Side-chain swaps in a minibinder against a Bacillota L7Ae-like protein

The starting design is a helical minibinder of 83 residues that lies against a mostly helical face of its target, the 50S ribosomal protein L7Ae-like protein from Bacillota. All structures and binding outcomes described here are computed, not measured.

Target sequence: MFLECKERILVGEPDLKTKKKKVIGLKQTLRAIQQNKSCVVYLANDVDEHIIRRLKMACHGKDVKIVITQVGRKELGQICRIDVSAAVVALVQE

Starting binder sequence: SNNNMSKAEAKKELEVLLDEMQKLPGKSEEFDKKFMKALKIAEENLSDEILDEIDESVPDDSDESLIEFVKEVIKYLEALENQ

This is the structural model for those sequences.
Amino acid sequence: MFLECKERILVGEPDLKTKKKKVIGLKQTLRAIQQNKSCVVYLANDVDEHIIRRLKMACHGKDVKIVITQVGRKELGQICRIDVSAAVVALVQE
Amino acid sequence: SNNNMSKAEAKKELEVLLDEMQKLPGKSEEFDKKFMKALKIAEENLSDEILDEIDESVPDDSDESLIEFVKEVIKYLEALENQ
Repeated sequence: MFLECKERILVGEPDLKTKKKKVIGLKQTLRAIQQNKSCVVYLANDVDEHIIRRLKMACHGKDVKIVITQVGRKELGQICRIDVSAAVVALVQE
Repeated sequence: SNNNMSKAEAKKELEVLLDEMQKLPGKSEEFDKKFMKALKIAEENLSDEILDEIDESVPDDSDESLIEFVKEVIKYLEALENQ
């Protein structure tokens, strides 16, 4: 069975208590998806629509969940305990 | 050596994709398709450690940074070709 990734507008915060690997930014997230890793992708609410399109193109038929958060990229970085603002943060199953 | 010939072919294909990306309107679907193809070629030819290093050198996800990422991948392949 192929899991097709569809845009989901979900309310929630990243699960920082998980032991999944945290990757930051579009490029690292796309690489994880292309490597067929199971991912939950958190997006800042001010993310560019084209970033969402790129993610949807990459995750077709893959085990990827996309969550648009209620916070901007500066706050998303703070919640994820990274030193920079981030429009895209993924939790990746190794 | 097959490895050197494969990386030389990857470099040439990336150079074509880069030229095409630089001519396309930003935020276009065609730009995105070419970047995704370039990223796949990069993953097939460079280690995760190198790709992480390149990503850190161009940290944002603007179209300009995606173009710069591809340029840096080409530089690494060129360096590997020359040893």

The binder engages the target through its second, third and fourth helices and adjoining loops. Binder Met36 and Leu39 rest against target Leu30, while binder Asp32 and Asp63 pair with target Arg54, Asp48 and Asp52 with target Arg31, and Asp55 and Asp61 with target Lys27. Each candidate carries swaps in the binder and is compared with the parent, the best design up to that point.

Against the target, the S28D/E29W/L39V/D63S form is predicted to perform far worse than the parent. It has no reliable pose. In the parent, binder Leu39 lies against target Leu30 and Arg31, and binder Asp63 forms a salt bridge with target Arg54. A shorter valine and an uncharged serine may forfeit both, whereas binder Ser28 and Glu29 had only grazed target Arg53.

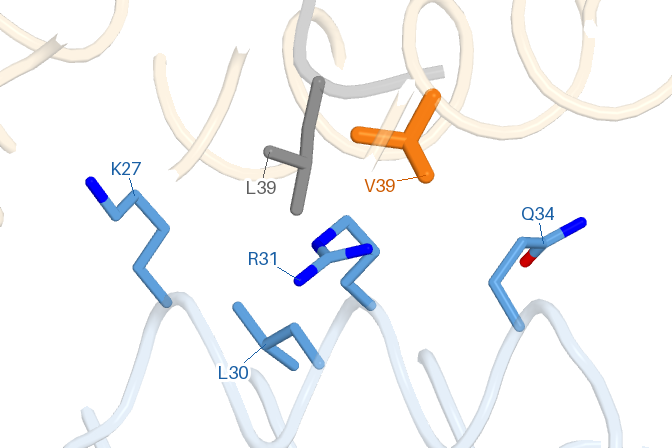
The L39V swap, with the old side chain in gray, the new one in orange, and target Lys27, Leu30, Arg31 and Gln34 in blue. These views use one predicted model apiece and draw its polar contacts as dashes; the description keeps to bonds found in a majority of the models.

What K33E/D55Q produces is much weaker predicted binding. Binder Lys33 had leaned on target Met57, which the glutamate scarcely reaches. Binder Gln55 touches target Lys27 and Gln28 but lacks the aspartate's salt bridge and hydrogen bond to them, and binder Asp48 loses its backbone hydrogen bond to target Arg31. The cost cannot be assigned to either swap alone.

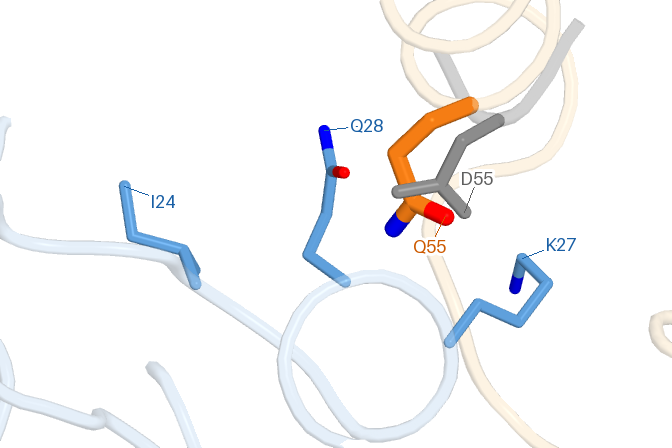
The D55Q swap beside target Ile24, Lys27 and Gln28.

With L51I/P59A in place, the modelled binder appears to underperform the parent by a wide margin. Its position on the target becomes uncertain. Binder Leu51 had supported target Arg31, and isoleucine, branching closer to the backbone, may fit there poorly. Binder Pro59 hardly met target Lys27, but its ring may have shaped a loop that holds that lysine.

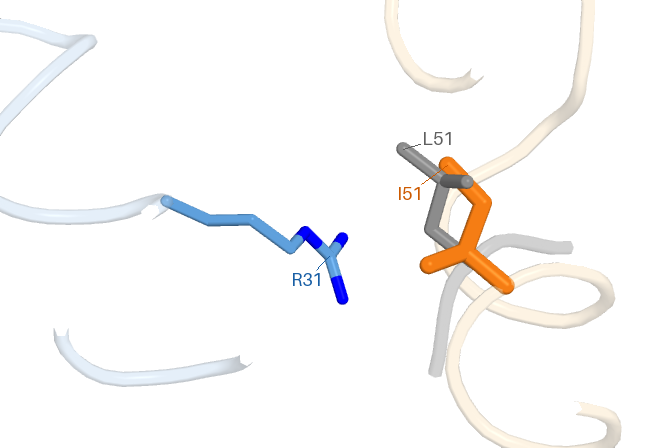
The L51I swap beside target Arg31.

The K27Q/E29A/D61W/F69H variant is predicted to be a far weaker binder than the parent. No dependable complex emerges. Binder Asp61 had hydrogen-bonded to the backbone of target Leu26 and paired with target Lys27, roles that a bulky, neutral tryptophan is unlikely to fill. The other swaps alter binder Phe69, also against target Lys27, binder Lys27, against target His50, and the marginal binder Glu29.

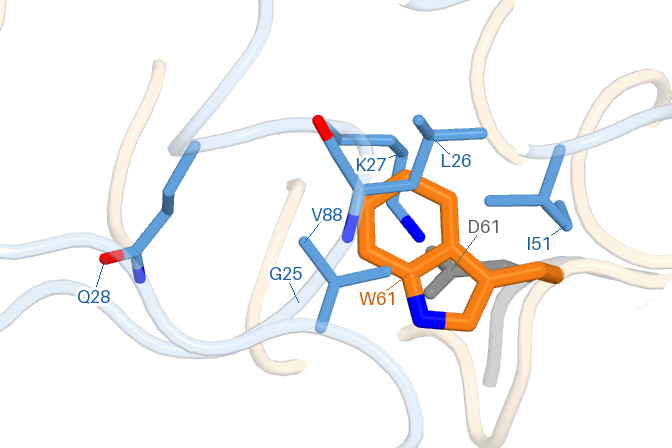
The D61W swap laid onto the parent's pose, near target Gly25, Leu26, Lys27 and Gln28.

The K33I/E43V/D55Q/D60S form is expected to perform much worse than the parent. It too lacks a settled pose. The replaced residues had touched target Met57, Arg31, Gln34, Lys27 and Gln28. Losing the acids at binder positions 55 and 60 could weaken attraction to target Lys27, although Asp60 bonded through its backbone, so the contacts give no clear explanation.

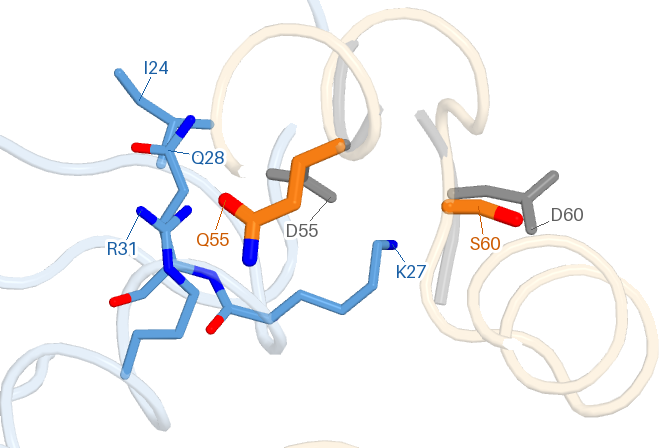
The D55Q and D60S swaps laid onto the parent's pose, near target Lys27, Gln28 and Arg31.

G26T/D55N yields tighter predicted binding and becomes the parent. Binder Asn55 trades the salt bridge with target Lys27 for a hydrogen bond and lies against target Gln28. Nearby, binder Asp52 gains a hydrogen bond to target Gln28, and binder Asp61 gains one to the backbone of target Lys27. A charge at position 55 therefore seems dispensable, and asparagine's length may suit the site better than glutamine's. Binder Thr26 makes no lasting target contact but could contribute by stiffening its loop.

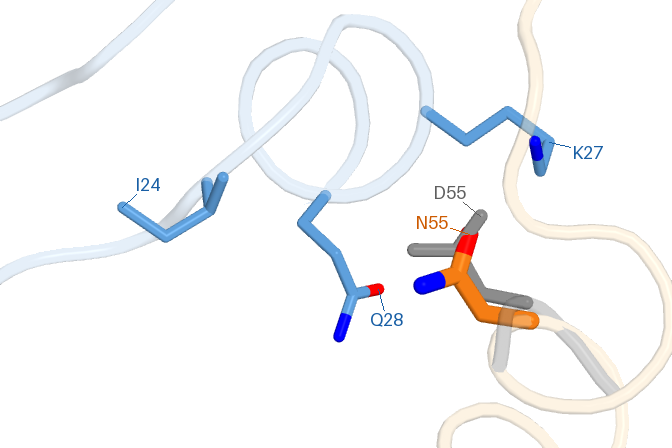
The D55N swap beside target Ile24, Lys27 and Gln28.

Carrying F35A/E43G/L51I/D61N, the binder is predicted to fall far short of the new parent. No trustworthy pose is found. Alanine removes the ring that binder Phe35 placed against target Lys27 and Leu30, and asparagine removes the charge that binder Asp61 offered target Lys27. Binder Glu43 and Leu51 both bordered target Arg31, and a glycine may also loosen the second helix.

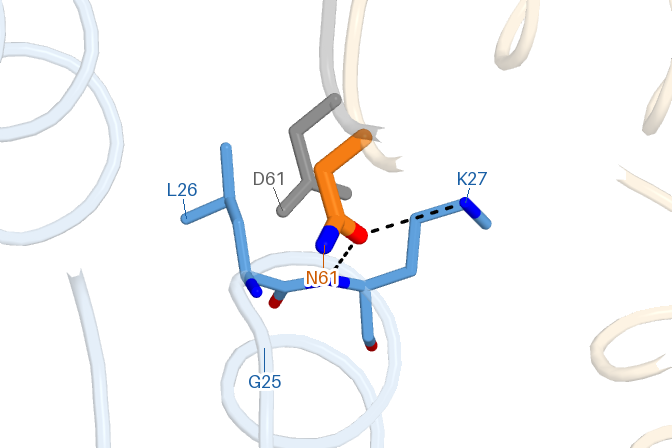
The D61N swap beside target Gly25, Leu26 and Lys27.

The M36L/E43V variant is a stronger predicted binder than the parent and replaces it. Binder Leu36 keeps the methionine's contact with target Ala58 and its backbone hydrogen bond to target Gln34, and also reaches target Leu30 and Met57. A branched hydrocarbon plausibly fills this nonpolar patch better. Binder Val43 rests on target Gln35, whereas the glutamate had touched target Arg31 without a salt bridge. Either swap may supply the gain, which comes despite the loss of binder Asp52's bond to target Gln28.

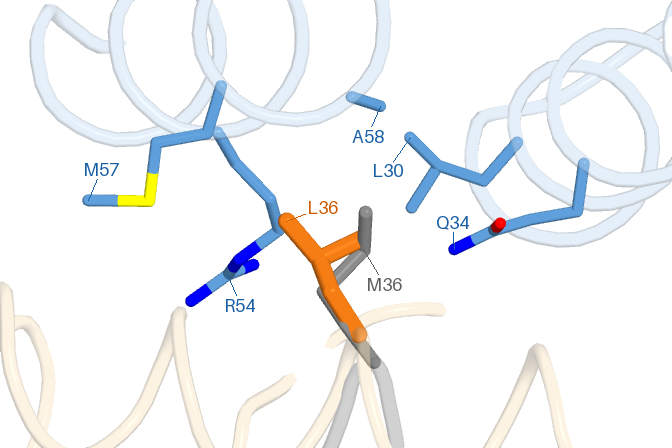
The M36L swap among target Leu30, Gln34, Arg54, Met57 and Ala58.

Against the target, the S6T/K11R/V16I/K40D form is computed to perform better than the parent, and these swaps are carried forward. Binder Lys40 had only brushed target Gln34, whereas Asp40 hydrogen-bonds to it, and an acid should suit this basic surface. Binder Thr26 gains a backbone hydrogen bond to target Arg54, and binder Val43 and Asp61 reach target Gln34 and Gly25, respectively, although binder Leu36 leaves target Leu30. Positions 6, 11 and 16 make no steady target contact but may matter through the fold.

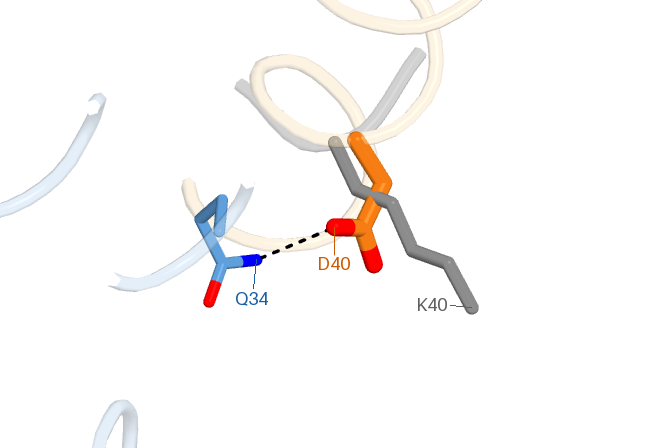
The K40D swap beside target Gln34.

What F35L/D48E produces is essentially unaltered predicted binding, and the parent is retained. Binder Glu48 reproduces the aspartate's bonds to target Arg31 and Gln35, suggesting that either acid serves. Binder Phe35 by now only skims target Leu30, and the leucine settles against target Arg54. This may be offset by binder Leu66 leaving that arginine and binder Ser65 losing its hydrogen bond to target Lys27.

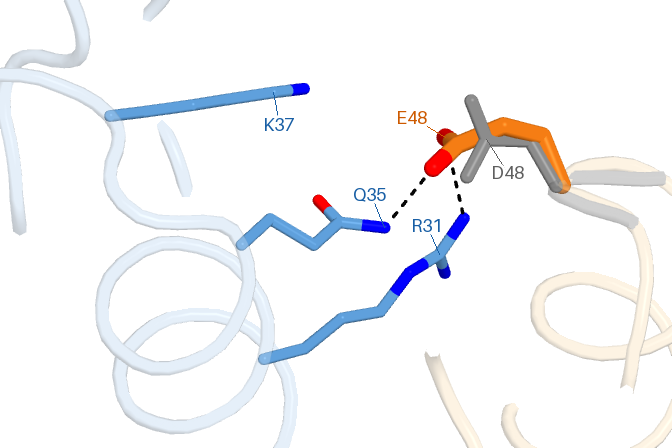
The D48E swap beside target Arg31, Gln35 and Lys37.

With L39H/L66E in place, the binder is predicted to underperform the parent. Binder His39 still touches target Leu30 and adds a hydrogen bond to the backbone of target Lys27. Binder Glu66 forms a salt bridge with target Arg54 but gives up the leucine's contact with target Lys27. Meanwhile binder Leu36 loses its hold on target Gln34 and Ala58. The new polar bonds apparently do not repay the loss of the leucines' nonpolar packing.

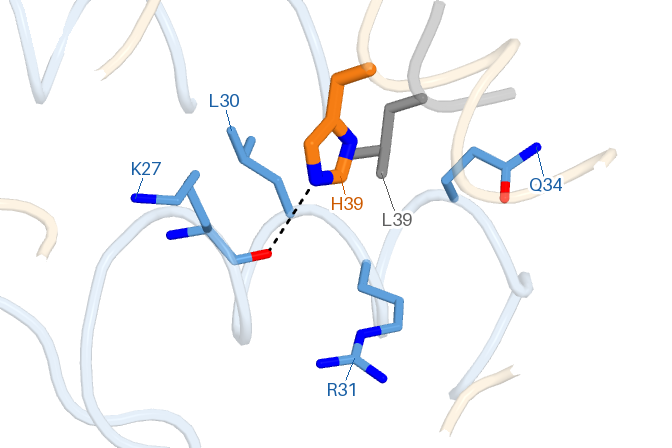
The L39H swap among target Lys27, Leu30, Arg31 and Gln34.

The L36H/L51D variant is expected to be a much weaker binder than the parent. Its placement is unresolved. Histidine brings a polar ring to where binder Leu36 met target Met57 and Ala58, and aspartate puts a short, charged group where binder Leu51 supported target Arg31. Nonpolar contact is probably lost, and an acid's potential attraction to the arginine does not rescue the pair.

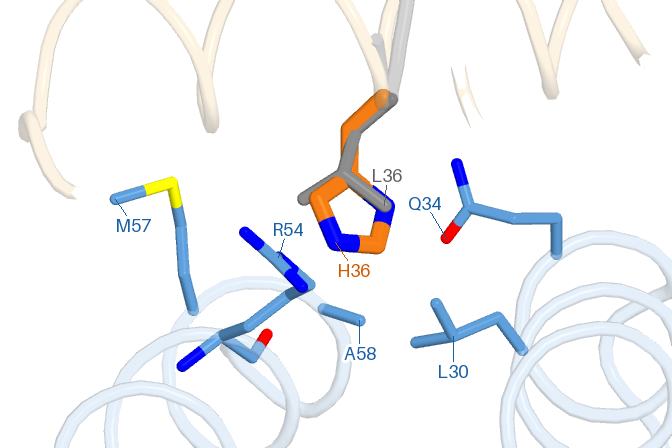
The L36H swap laid onto the parent's pose, among target Leu30, Gln34, Met57 and Ala58.

The D48N/L51K form performs far worse than the parent in the prediction. It again has no credible pose. Both swaps adjoin target Arg31: asparagine cannot form the salt bridge of binder Asp48, and lysine sets a like charge where binder Leu51 had packed. Together they plausibly make this site unwelcoming to an arginine.

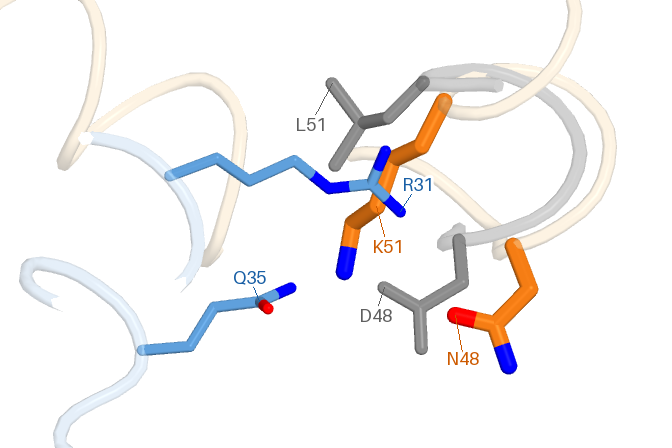
The D48N and L51K swaps laid onto the parent's pose, beside target Arg31 and Gln35.

S28D/L39V/D63V/F69H gives much weaker computed binding. The complex cannot be placed with confidence. Valine can replace neither binder Asp63's hydrogen bond to target His50 nor its salt bridge with target Arg54. Binder Leu39, against target Leu30 and Gln34, is shortened, and binder Phe69, against target Lys27, becomes polar. S28D and L39V also appeared together in the first candidate, so their effects remain entangled.

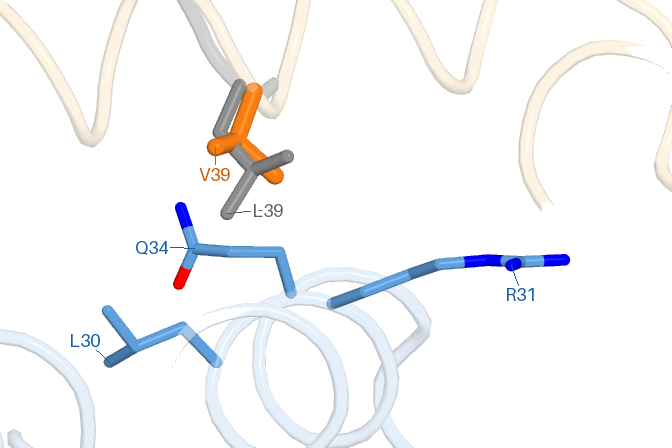
The L39V swap laid onto the parent's pose, near target Leu30, Arg31 and Gln34.

With I16V/K27D/V43E/N55D, the binder appears in the model to fall behind the parent. Binder Asp27 keeps the lysine's contacts with target His50 and Arg53, and position 16 stays off the interface. Binder Glu43 only grazes target Gln34 and Gln35, where valine had packed. Binder Asp55 leaves target Gln28 to pair with target Arg31, which loses its contact with binder Leu51 and its backbone hydrogen bond with binder Asp48. The added salt bridge may thus disturb a better arrangement.

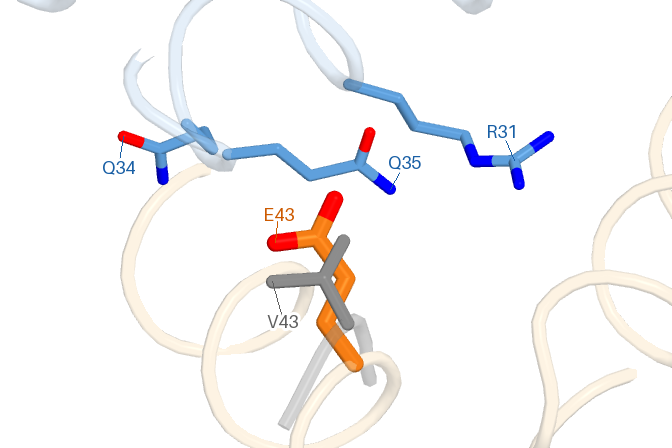
The V43E swap beside target Arg31, Gln34 and Gln35.

The D48N/S65V variant is a weaker predicted binder than the parent. Binder Asn48 keeps hydrogen bonds to target Arg31 and Gln35 but loses the salt bridge. Binder Val65 lacks the hydroxyl that bonded to target Lys27, and the neighboring binder loop loosens: Asp60 exchanges its backbone bond to that lysine for a salt bridge, and Asp61 loses its bond to the backbone of target Leu26. Since a pose survives here, the collapse of D48N/L51K probably owed much to the lysine.

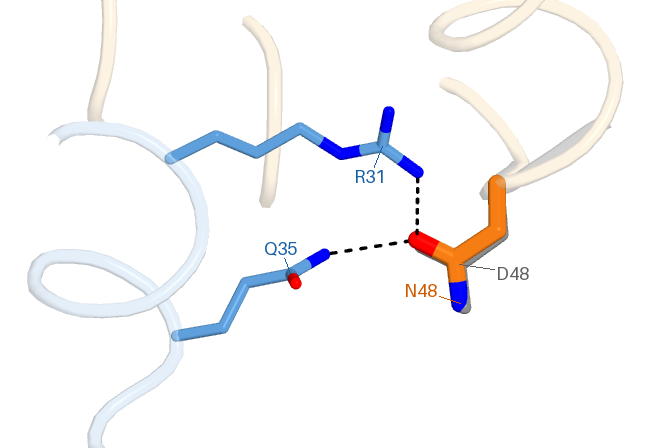
The D48N swap beside target Arg31 and Gln35.

The best design overall combines G26T/D55N, M36L/E43V and S6T/K11R/V16I/K40D. It is predicted to bind far better than the starting design, with a confidently modelled interface.

Final binder sequence: SNNNMTKAEARKELEILLDEMQKLPTKSEEFDKKFLKALDIAVENLSDEILDEINESVPDDSDESLIEFVKEVIKYLEALENQ

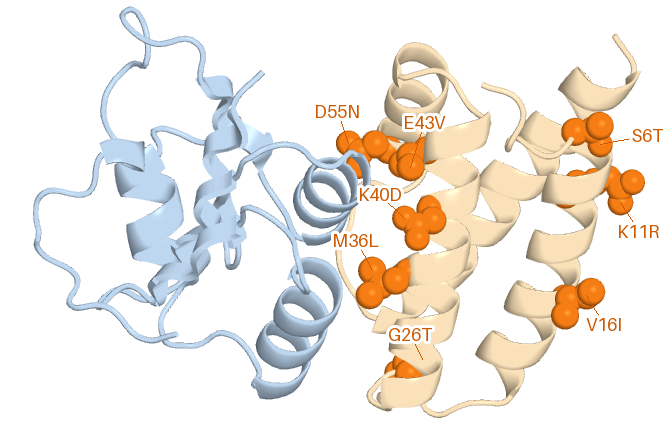
The whole final complex, with the target in pale blue, the binder in pale orange and side chains that differ from the start as orange spheres.

The predictions favor a binder that combines nonpolar packing with well-placed acids, though no swap was tested alone. They favor leucine at binder position 36 against target Met57 and Ala58, at 39 against target Leu30, at 51 against target Arg31, and at 66, alongside Phe69, against target Lys27. Acids suit binder positions 48 and 52 for target Arg31, 32 and 63 for target Arg54, and 61 for target Lys27, which also bonds to binder Ser65 and the backbone of binder Val58 and Asp60. Near the target's glutamines, short side chains are preferred: aspartate at binder position 40, valine at 43 and asparagine at 55. The predictions argue against polar or charged replacements for these leucines, beta-branched residues at 39 or 51, neutralizing the acids at 48, 61 or 63, and adding salt bridges at the expense of existing packing.